# Fitting a nanobody to an Rrf2 family regulator

How can a binder grip a surface made largely of small side chains and exposed backbone? This site on an Rrf2 family transcriptional regulator combines helices rich in alanine and valine with polar loops and scattered charges. A partner must cover the nonpolar patches while compensating any polar groups it takes away from water.

Target sequence: MSIFQINRRTDYALRILIELAVQADVCLPAREISQRTNVPKAFLHKIMVDLARAGLIQTQPGPGGGLLLSVSTNQINMQQILEAMEGPICLNVCLLRPHECPRDQICPGHDFWGRLQTTIVQQLRATTLADLAAEAVQLRQQPRRRDHIPYVIPGQDVVVNSLPLLRKGEA

Starting nanobody: QLQLVESGGGLVQAGGSLRLSCTASGSSYFMGWFRQGPGKEREFVAVIRVKRGDTYYVDSVKGRFTISRDNAKNTLYLQMNSLKSEDTAVYYCAASTTRSLEEFDYWGKGTRVTVSS

The predicted pose of the binder on its target:
Amino acid sequence: MSIFQINRRTDYALRILIELAVQADVCLPAREISQRTNVPKAFLHKIMVDLARAGLIQTQPGPGGGLLLSVSTNQINMQQILEAMEGPICLNVCLLRPHECPRDQICPGHDFWGRLQTTIVQQLRATTLADLAAEAVQLRQQPRRRDHIPYVIPGQDVVVNSLPLLRKGEA
Amino acid sequence: QLQLVESGGGLVQAGGSLRLSCTASGSSYFMGWFRQGPGKEREFVAVIRVKRGDTYYVDSVKGRFTISRDNAKNTLYLQMNSLKSEDTAVYYCAASTTRSLEEFDYWGKGTRVTVSS
Repeated sequence: MSIFQINRRTDYALRILIELAVQADVCLPAREISQRTNVPKAFLHKIMVDLARAGLIQTQPGPGGGLLLSVSTNQINMQQILEAMEGPICLNVCLLRPHECPRDQICPGHDFWGRLQTTIVQQLRATTLADLAAEAVQLRQQPRRRDHIPYVIPGQDVVVNSLPLLRKGEA
Repeated sequence: QLQLVESGGGLVQAGGSLRLSCTASGSSYFMGWFRQGPGKEREFVAVIRVKRGDTYYVDSVKGRFTISRDNAKNTLYLQMNSLKSEDTAVYYCAASTTRSLEEFDYWGKGTRVTVSS
């Protein structure tokens, strides 16, 4: 079990939103979205409900109906997308109810989680759907090299001479 | 049938500014600027969604370049500030009538921008 892993449904929602952002003001039928994104049709309805509830998309019934973005792609950020699918970002319950734990005022863990959460939220807010759509177009034309991995792969050791690569707090 | 005519290119010192213009003879869903530097492939710079006004930028120009459009004149602009030598390229105006940000079917002849250090 991984910590801080987004749901598969959240990844699917991101694909749907990017595809809507790439298309000009056109209502895309559910069938076409499923084909373009490789999102299974079985997931699509529930994702649409969550995105519509969050105000990110509209749905139109009937012939010529489908999905449409509700707001400008410049006004949709990654925090909104994640929270539409996952609920509020909260790294520790003590951040949700900051005065319930009697140790909050003397707990360095509380402060650490608060700083980390702020950093995560700030990065999510800084990335808009417009940014992702622009990047998607570039990648569809010139895909990343398979050996380009600019992030730490969880649980994979690197070749070291004396010490394994350590995560924070590992003994 | 859609004709796109660029203007505003030239020579400018690093840190300077230029404003490119593109007049269009008809309607489109997206309009944008692409560029091709020496020995490089043509790359996306900035695009505007004509109806809603959404703007899209490549990372390397965000905060420095601004795309805008005058609806009455059917004219697209690219305000380029804080120019760098890496911005040297032929800049092309493009339009999409295909309803996709991925497919631009009409292109201008380009206008050259040279940034000297």

All structures and binding changes here are computed predictions, not laboratory measurements. Numbering runs sequentially along each chain, without an antibody scheme, and residues belong to the binder unless marked as the target's. Each candidate is built from and compared with the baseline, the best design so far. CDR1, CDR2 and CDR3 are the nanobody's variable loops.

## Candidate 1

Problem: What do F30Y in CDR1 and R52G and Y56F in CDR2 do together?

Solution: They come out far behind in the prediction, with no reliable placement on the target. In the baseline, F30 rests against target Q23 and A24, R52 forms a salt bridge with target D25, and Y56 hydrogen-bonds to target T73 and the backbone of target A21. The mutations add a hydroxyl, delete a charged side chain and remove another hydroxyl, and their effects cannot be separated here.

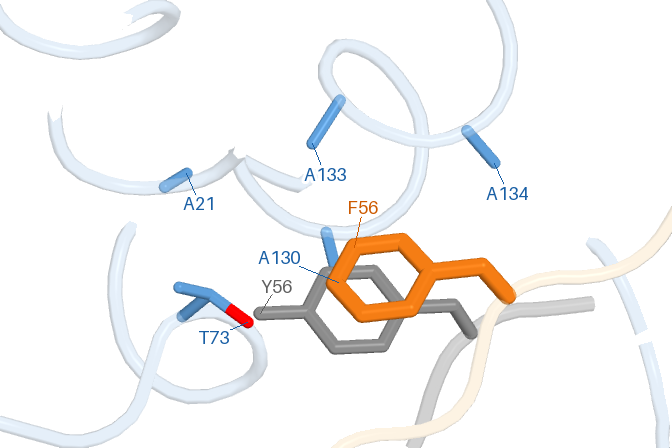
Y56F is shown with the old side chain in gray, the new one in orange, and target A21, T73, A130, A133 and A134 in blue. Only one of the repeated predictions is pictured each time, with dashes for its possible hydrogen bonds; the discussion ignores those that don't recur across predictions.

## Candidate 2

Problem: How does Y56H fare on its own?

Solution: It is predicted to diminish binding sharply. Besides making hydrogen bonds, Y56 covers target A130 and A133 on a helix. Histidine is shorter and more polar, so it may be unable to do both jobs, though the modelled complex is too uncertain to show this.

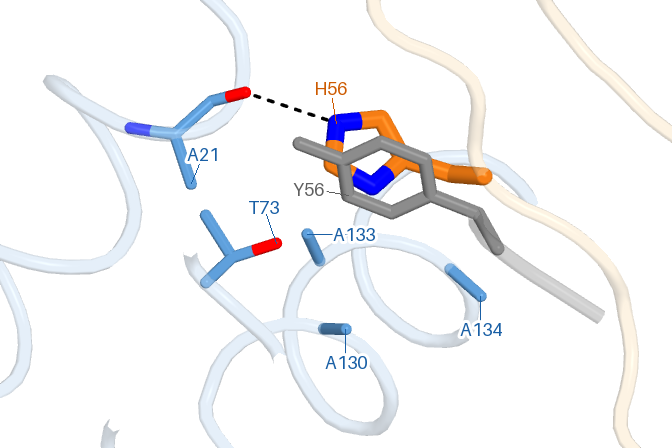
Y56H is shown with target A21, T73, A130, A133 and A134.

## Candidate 3

Problem: What follows from combining D54N in CDR2 with R99V and E102L in CDR3?

Solution: The candidate falls far behind in the prediction and finds no dependable binding position. In the baseline, D54 hydrogen-bonds to target S72 and T73, R99 pairs backbones with target A24, and E102 forms a salt bridge with target R140. All three positions lose their charge at once, so none can be singled out.

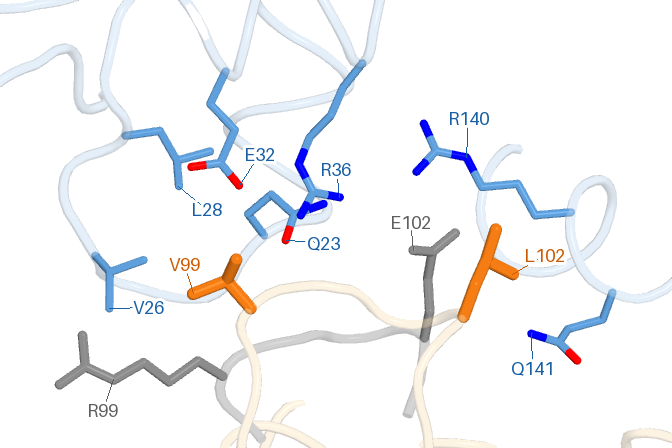
R99V and E102L appear with target residues including Q23, R36 and R140.

## Candidate 4

Problem: What is the effect of F30Y alone?

Solution: Predicted binding drops steeply, and the nanobody's placement becomes uncertain. The only addition is a hydroxyl on the ring lying against target Q23 and A24, which suggests that this spot accommodates extra length or polarity poorly.

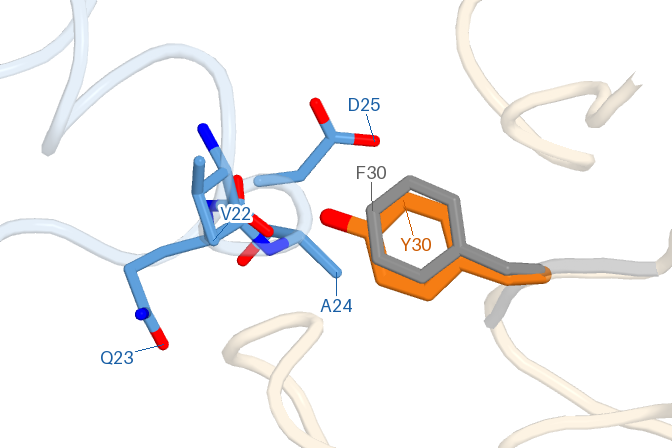
F30Y is laid onto the baseline's pose beside target V22, Q23, A24 and D25.

## Candidate 5

Problem: How do F30M, Y56F and L101F compare with the baseline?

Solution: Together they are predicted to diminish binding greatly. The ring beside target Q23 and A24 becomes a flexible chain, Y56 loses its hydrogen-bonding hydroxyl, and a bulkier ring replaces the leucine touching target V22 and V137. Without a trustworthy model of the complex, the cause stays open.

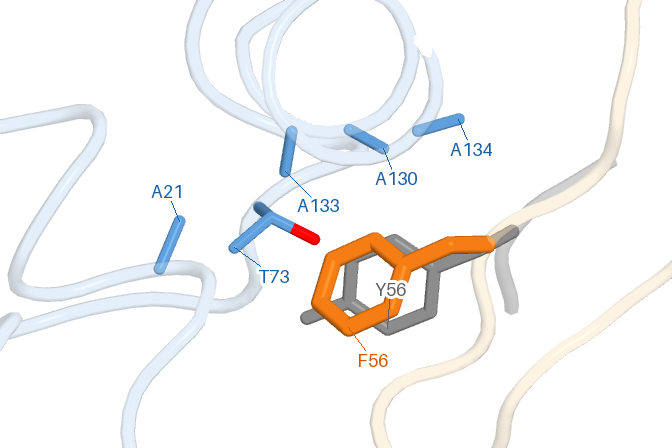
Y56F is drawn near target A21, T73, A130, A133 and A134.

## Candidate 6

Problem: What happens with F104M, near the end of CDR3?

Solution: It comes out ahead in the prediction, and F104M joins the baseline. Neither side chain keeps steady contact with the target. Elsewhere, R49 settles against target D25, while E102 leaves target V22. Flexible methionine might alter how CDR3 sits, but the contacts do not explain the gain.

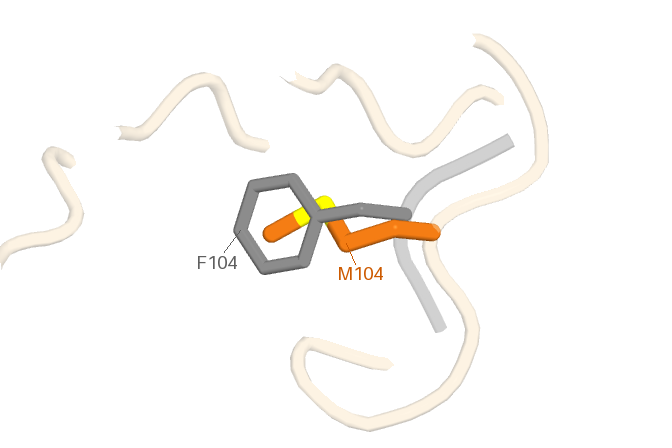
F104M is shown with no target residue close enough to draw.

## Candidate 7

Problem: What does the charge reversal D54K do?

Solution: It is predicted to diminish binding severely, leaving no reliable arrangement of the complex. D54 nestles against target S72 and T73 and hydrogen-bonds to both, including the latter's backbone. A short carboxylate accepts hydrogen bonds, whereas lysine is a long donor and probably cannot take its place.

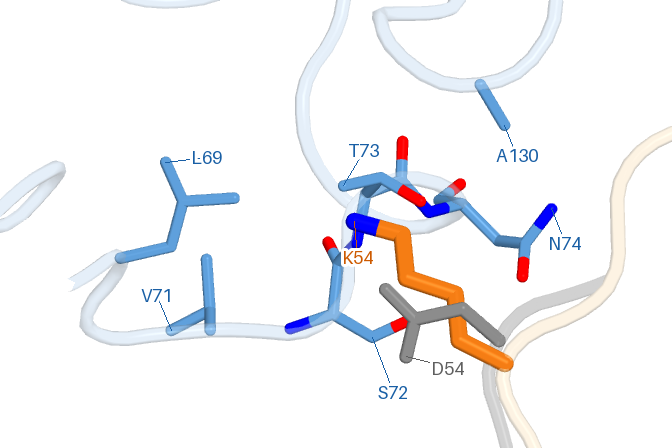
D54K is laid onto the baseline's pose near target residues including S72, T73 and N74.

## Candidate 8

Problem: How does the nonpolar substitution D54L fare?

Solution: This candidate lands far behind in the prediction. Leucine gives up the hydrogen bonds to target S72 and T73 and only grazes target A21. The nanobody shifts: F34 reaches target Q141 and F44 reaches target V137, while R49 loses its hold on target A21 and D25. The added packing apparently cannot replace the polar anchoring.

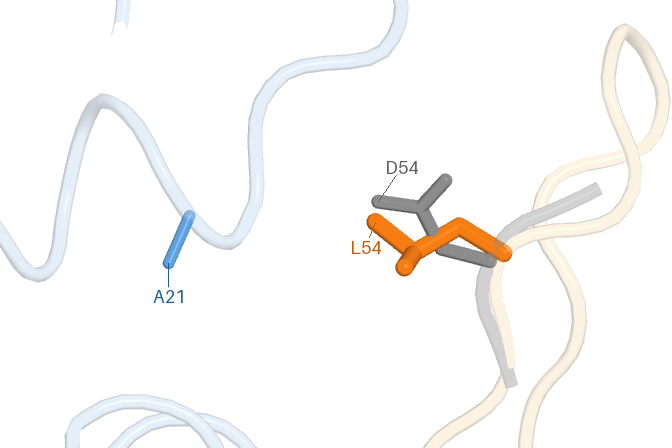
D54L is shown near target A21, with the old binder laid onto the new pose.

## Candidate 9

Problem: What does D54H do to predicted binding?

Solution: It diminishes it greatly, and no clear binding position emerges. Histidine can form hydrogen bonds, so polarity alone seems insufficient beside target S72 and T73. Aspartate's compact shape, its charge, or both may matter.

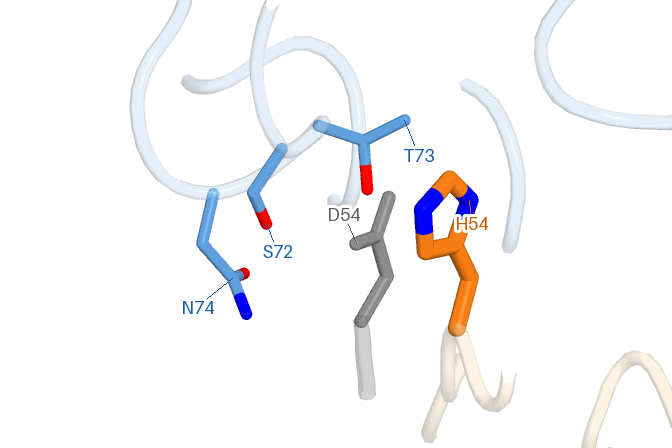
D54H appears with target S72, T73 and N74.

## Candidate 10

Problem: How does Y56H behave with F104M in place?

Solution: It again comes out far behind in the prediction, with its placement unresolved. In this baseline, Y56 still spans from the backbone of target A21 to target A130, a reach that histidine plausibly lacks.

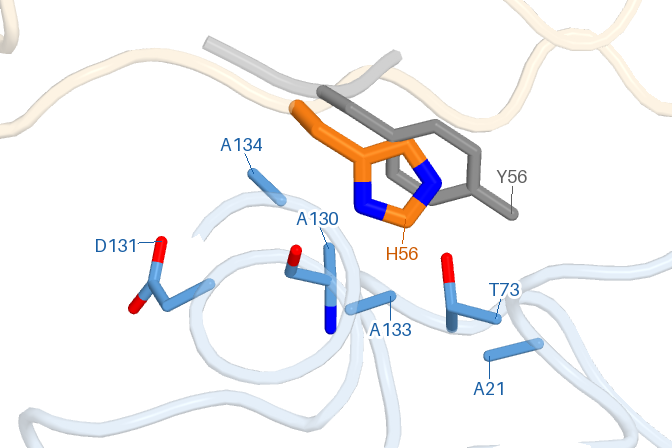
Y56H is shown among target residues including A21, T73 and A130.

## Candidate 11

Problem: What is the effect of R49N in CDR2?

Solution: It is predicted to boost binding and is carried forward with F104M. The shorter, neutral asparagine keeps the hydrogen bond to the backbone of target Q23 but surrenders the bond to target A21 and the salt bridge with target D25.

Nearby, R52 leaves the backbone of target L69 for that of target L20, while framework residues F34 and F44 gain contact with target Q141 and V137, respectively. A smaller residue at 49 may make room for this rearrangement.

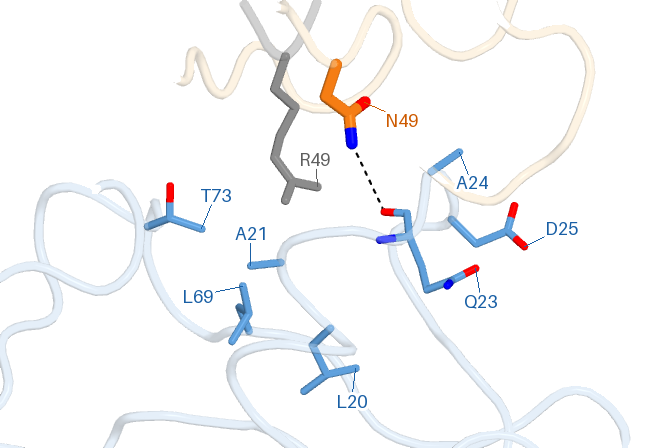
R49N is drawn with target residues including L20, A21, Q23 and D25.

## Candidate 12

Problem: How does R52L compare with the baseline?

Solution: It comes out behind in the prediction. R52 now hydrogen-bonds to the backbone of target L20, A21 and Q23, whereas leucine retains only the contact with target V26. N49 also loses its bond to target Q23. Arginine probably suits this spot because carbonyls at the end of a helix are free to accept hydrogen bonds.

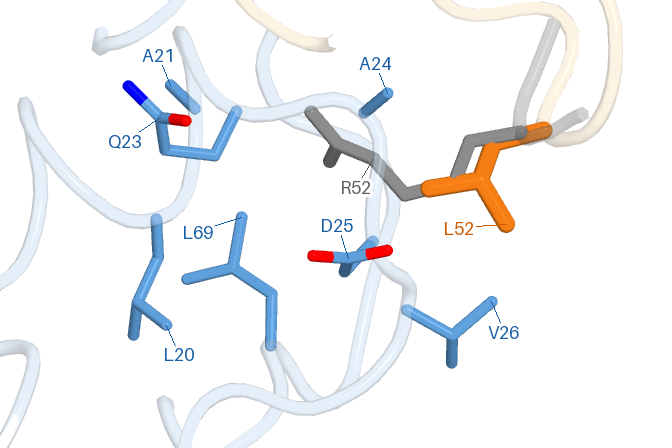
R52L appears with target residues including L20, A21, Q23 and V26.

## Candidate 13

Problem: What do K51V, S100D and L101Y do together?

Solution: Predicted binding falls sharply, and the complex cannot be placed reliably. In the baseline, K51 touches target V26, S100 lies at the fringe of target V22, Q23, R36 and R140, and L101 meets target V22 and V137. Tyrosine might crowd those valines, but either of the other mutations could be responsible.

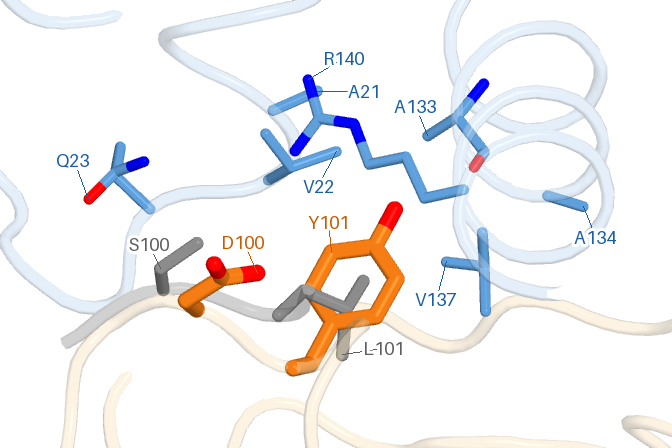
L101Y and S100D are laid onto the baseline's pose near target residues including V22, V137 and R140.

## Candidate 14

Problem: How does F30Y fare alongside R49N and F104M?

Solution: It comes out far behind in the prediction. Y30 stays against target Q23 and A24 and adds hydrogen bonds to the backbone of target V22, Q23 and A24, so the contacts do not explain the loss. Stripping water from the hydroxyl may cost more than those bonds repay.

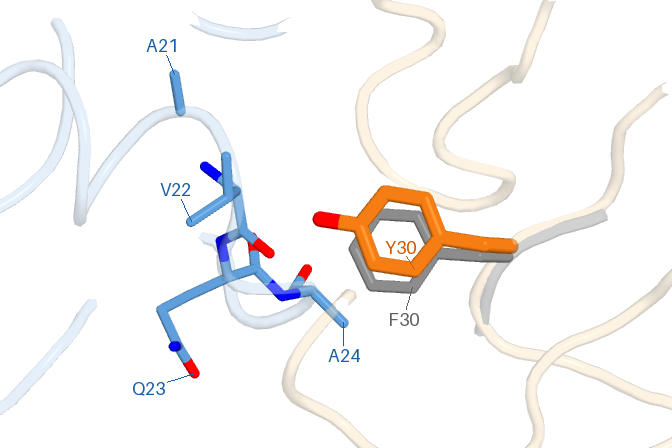
F30Y is shown beside target A21, V22, Q23 and A24.

## Candidate 15

Problem: What follows from L101M?

Solution: The prediction is about level, and the baseline stays. Methionine preserves the backbone hydrogen bond to target V22 and the contacts with target V22 and V137, and also reaches target A133. Elsewhere, hydrogen bonds form to target S72 and N74 while those from R52 and N49 to target L20 and Q23 disappear, so gains and losses may cancel.

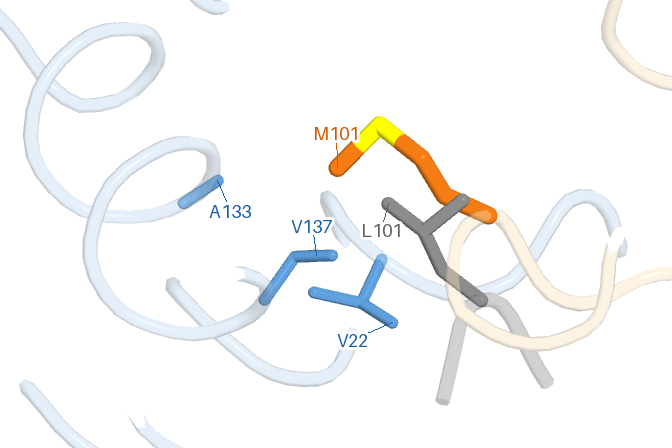
L101M is drawn with target V22, A133 and V137.

## Candidate 16

Problem: What is the combined effect of F30Y, D54L and S100T?

Solution: They are predicted to diminish binding greatly. Y30 hydrogen-bonds to the backbone of target V22 and A24, and T100 to target R36. However, position 54 loses its bonds to target T73, and L101 its backbone pairing with target V22. F30Y and D54L each fall far behind alone, so little can be concluded about S100T.

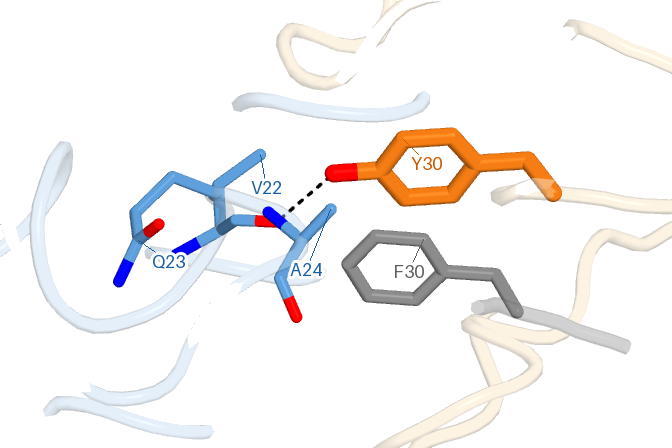
F30Y appears beside target V22, Q23 and A24.

## Candidate 17

Problem: How do R99G, L101A and E102L fare together?

Solution: They come out ahead in the prediction, and all three join the baseline. E102 only brushes target R36 and R140 by this stage, whereas L102 lies against target V22, A136, V137 and R140, a largely nonpolar patch. A101 lets go of target V137 but keeps its contact and backbone bond with target V22.

G99 keeps the backbone bond to target A24, shedding both a salt bridge with target D25 and a positive charge close to target R36. Elsewhere, F30 gains contact with target V22, while N49 and R52 lose their bonds to target Q23.

Better nonpolar coverage and less repulsion are plausible reasons, but no mutation is isolated. E102L also occurs in candidate 3, so it does not guarantee a gain.

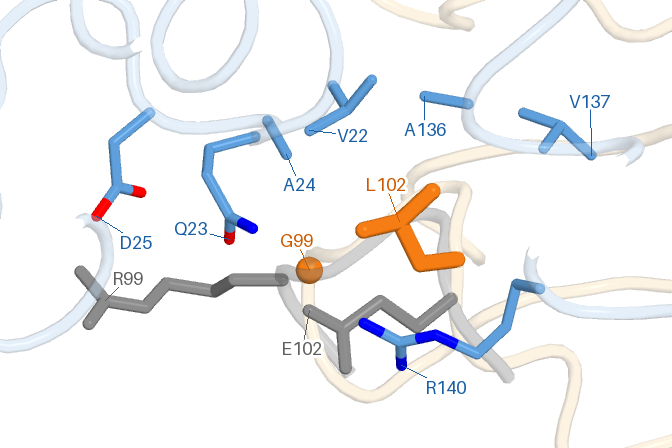
E102L and R99G are shown with target residues including V22, A24, A136, V137 and R140.

## The resulting design

Candidate 17 is the best design overall. Carrying R49N, R99G, L101A, E102L and F104M, it comes out far ahead of the start in the prediction, with a confidently modelled interface.

Final nanobody: QLQLVESGGGLVQAGGSLRLSCTASGSSYFMGWFRQGPGKEREFVAVINVKRGDTYYVDSVKGRFTISRDNAKNTLYLQMNSLKSEDTAVYYCAASTTGSALEMDYWGKGTRVTVSS

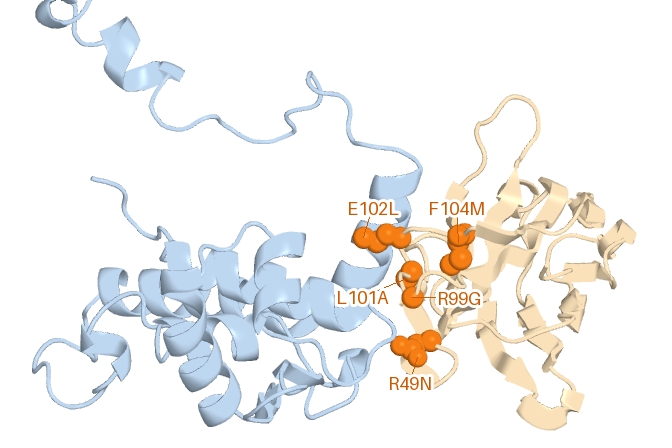
The whole final complex shows the target in pale blue and the binder in pale orange, with side chains that differ from the start as orange spheres.

## What this target wants from a binder

In CDR2, the predictions favor well-placed polar groups: arginine at 52 donating to the backbone of target L20 and A21, aspartate at 54 bonding to target T73, and tyrosine at 56 bridging target A21 and the helix around target A133. Compact asparagine is preferred to arginine at 49, even at the cost of a salt bridge.

Along target V22 to A24, they favor phenylalanine at 30 and backbone hydrogen bonds from 99 and 101, where glycine and alanine suffice in combination with leucine at 102. That leucine covers the target helix around V137, with F34 and F44 extending the contact. Methionine is favored at 104, apparently for indirect reasons.

The predictions argue against tyrosine at 30, leucine at 52, histidine at 56, and lysine, leucine or histidine at 54. Aromatic residues at 101 and phenylalanine at 56 also deserve caution, although they appear only alongside other mutations.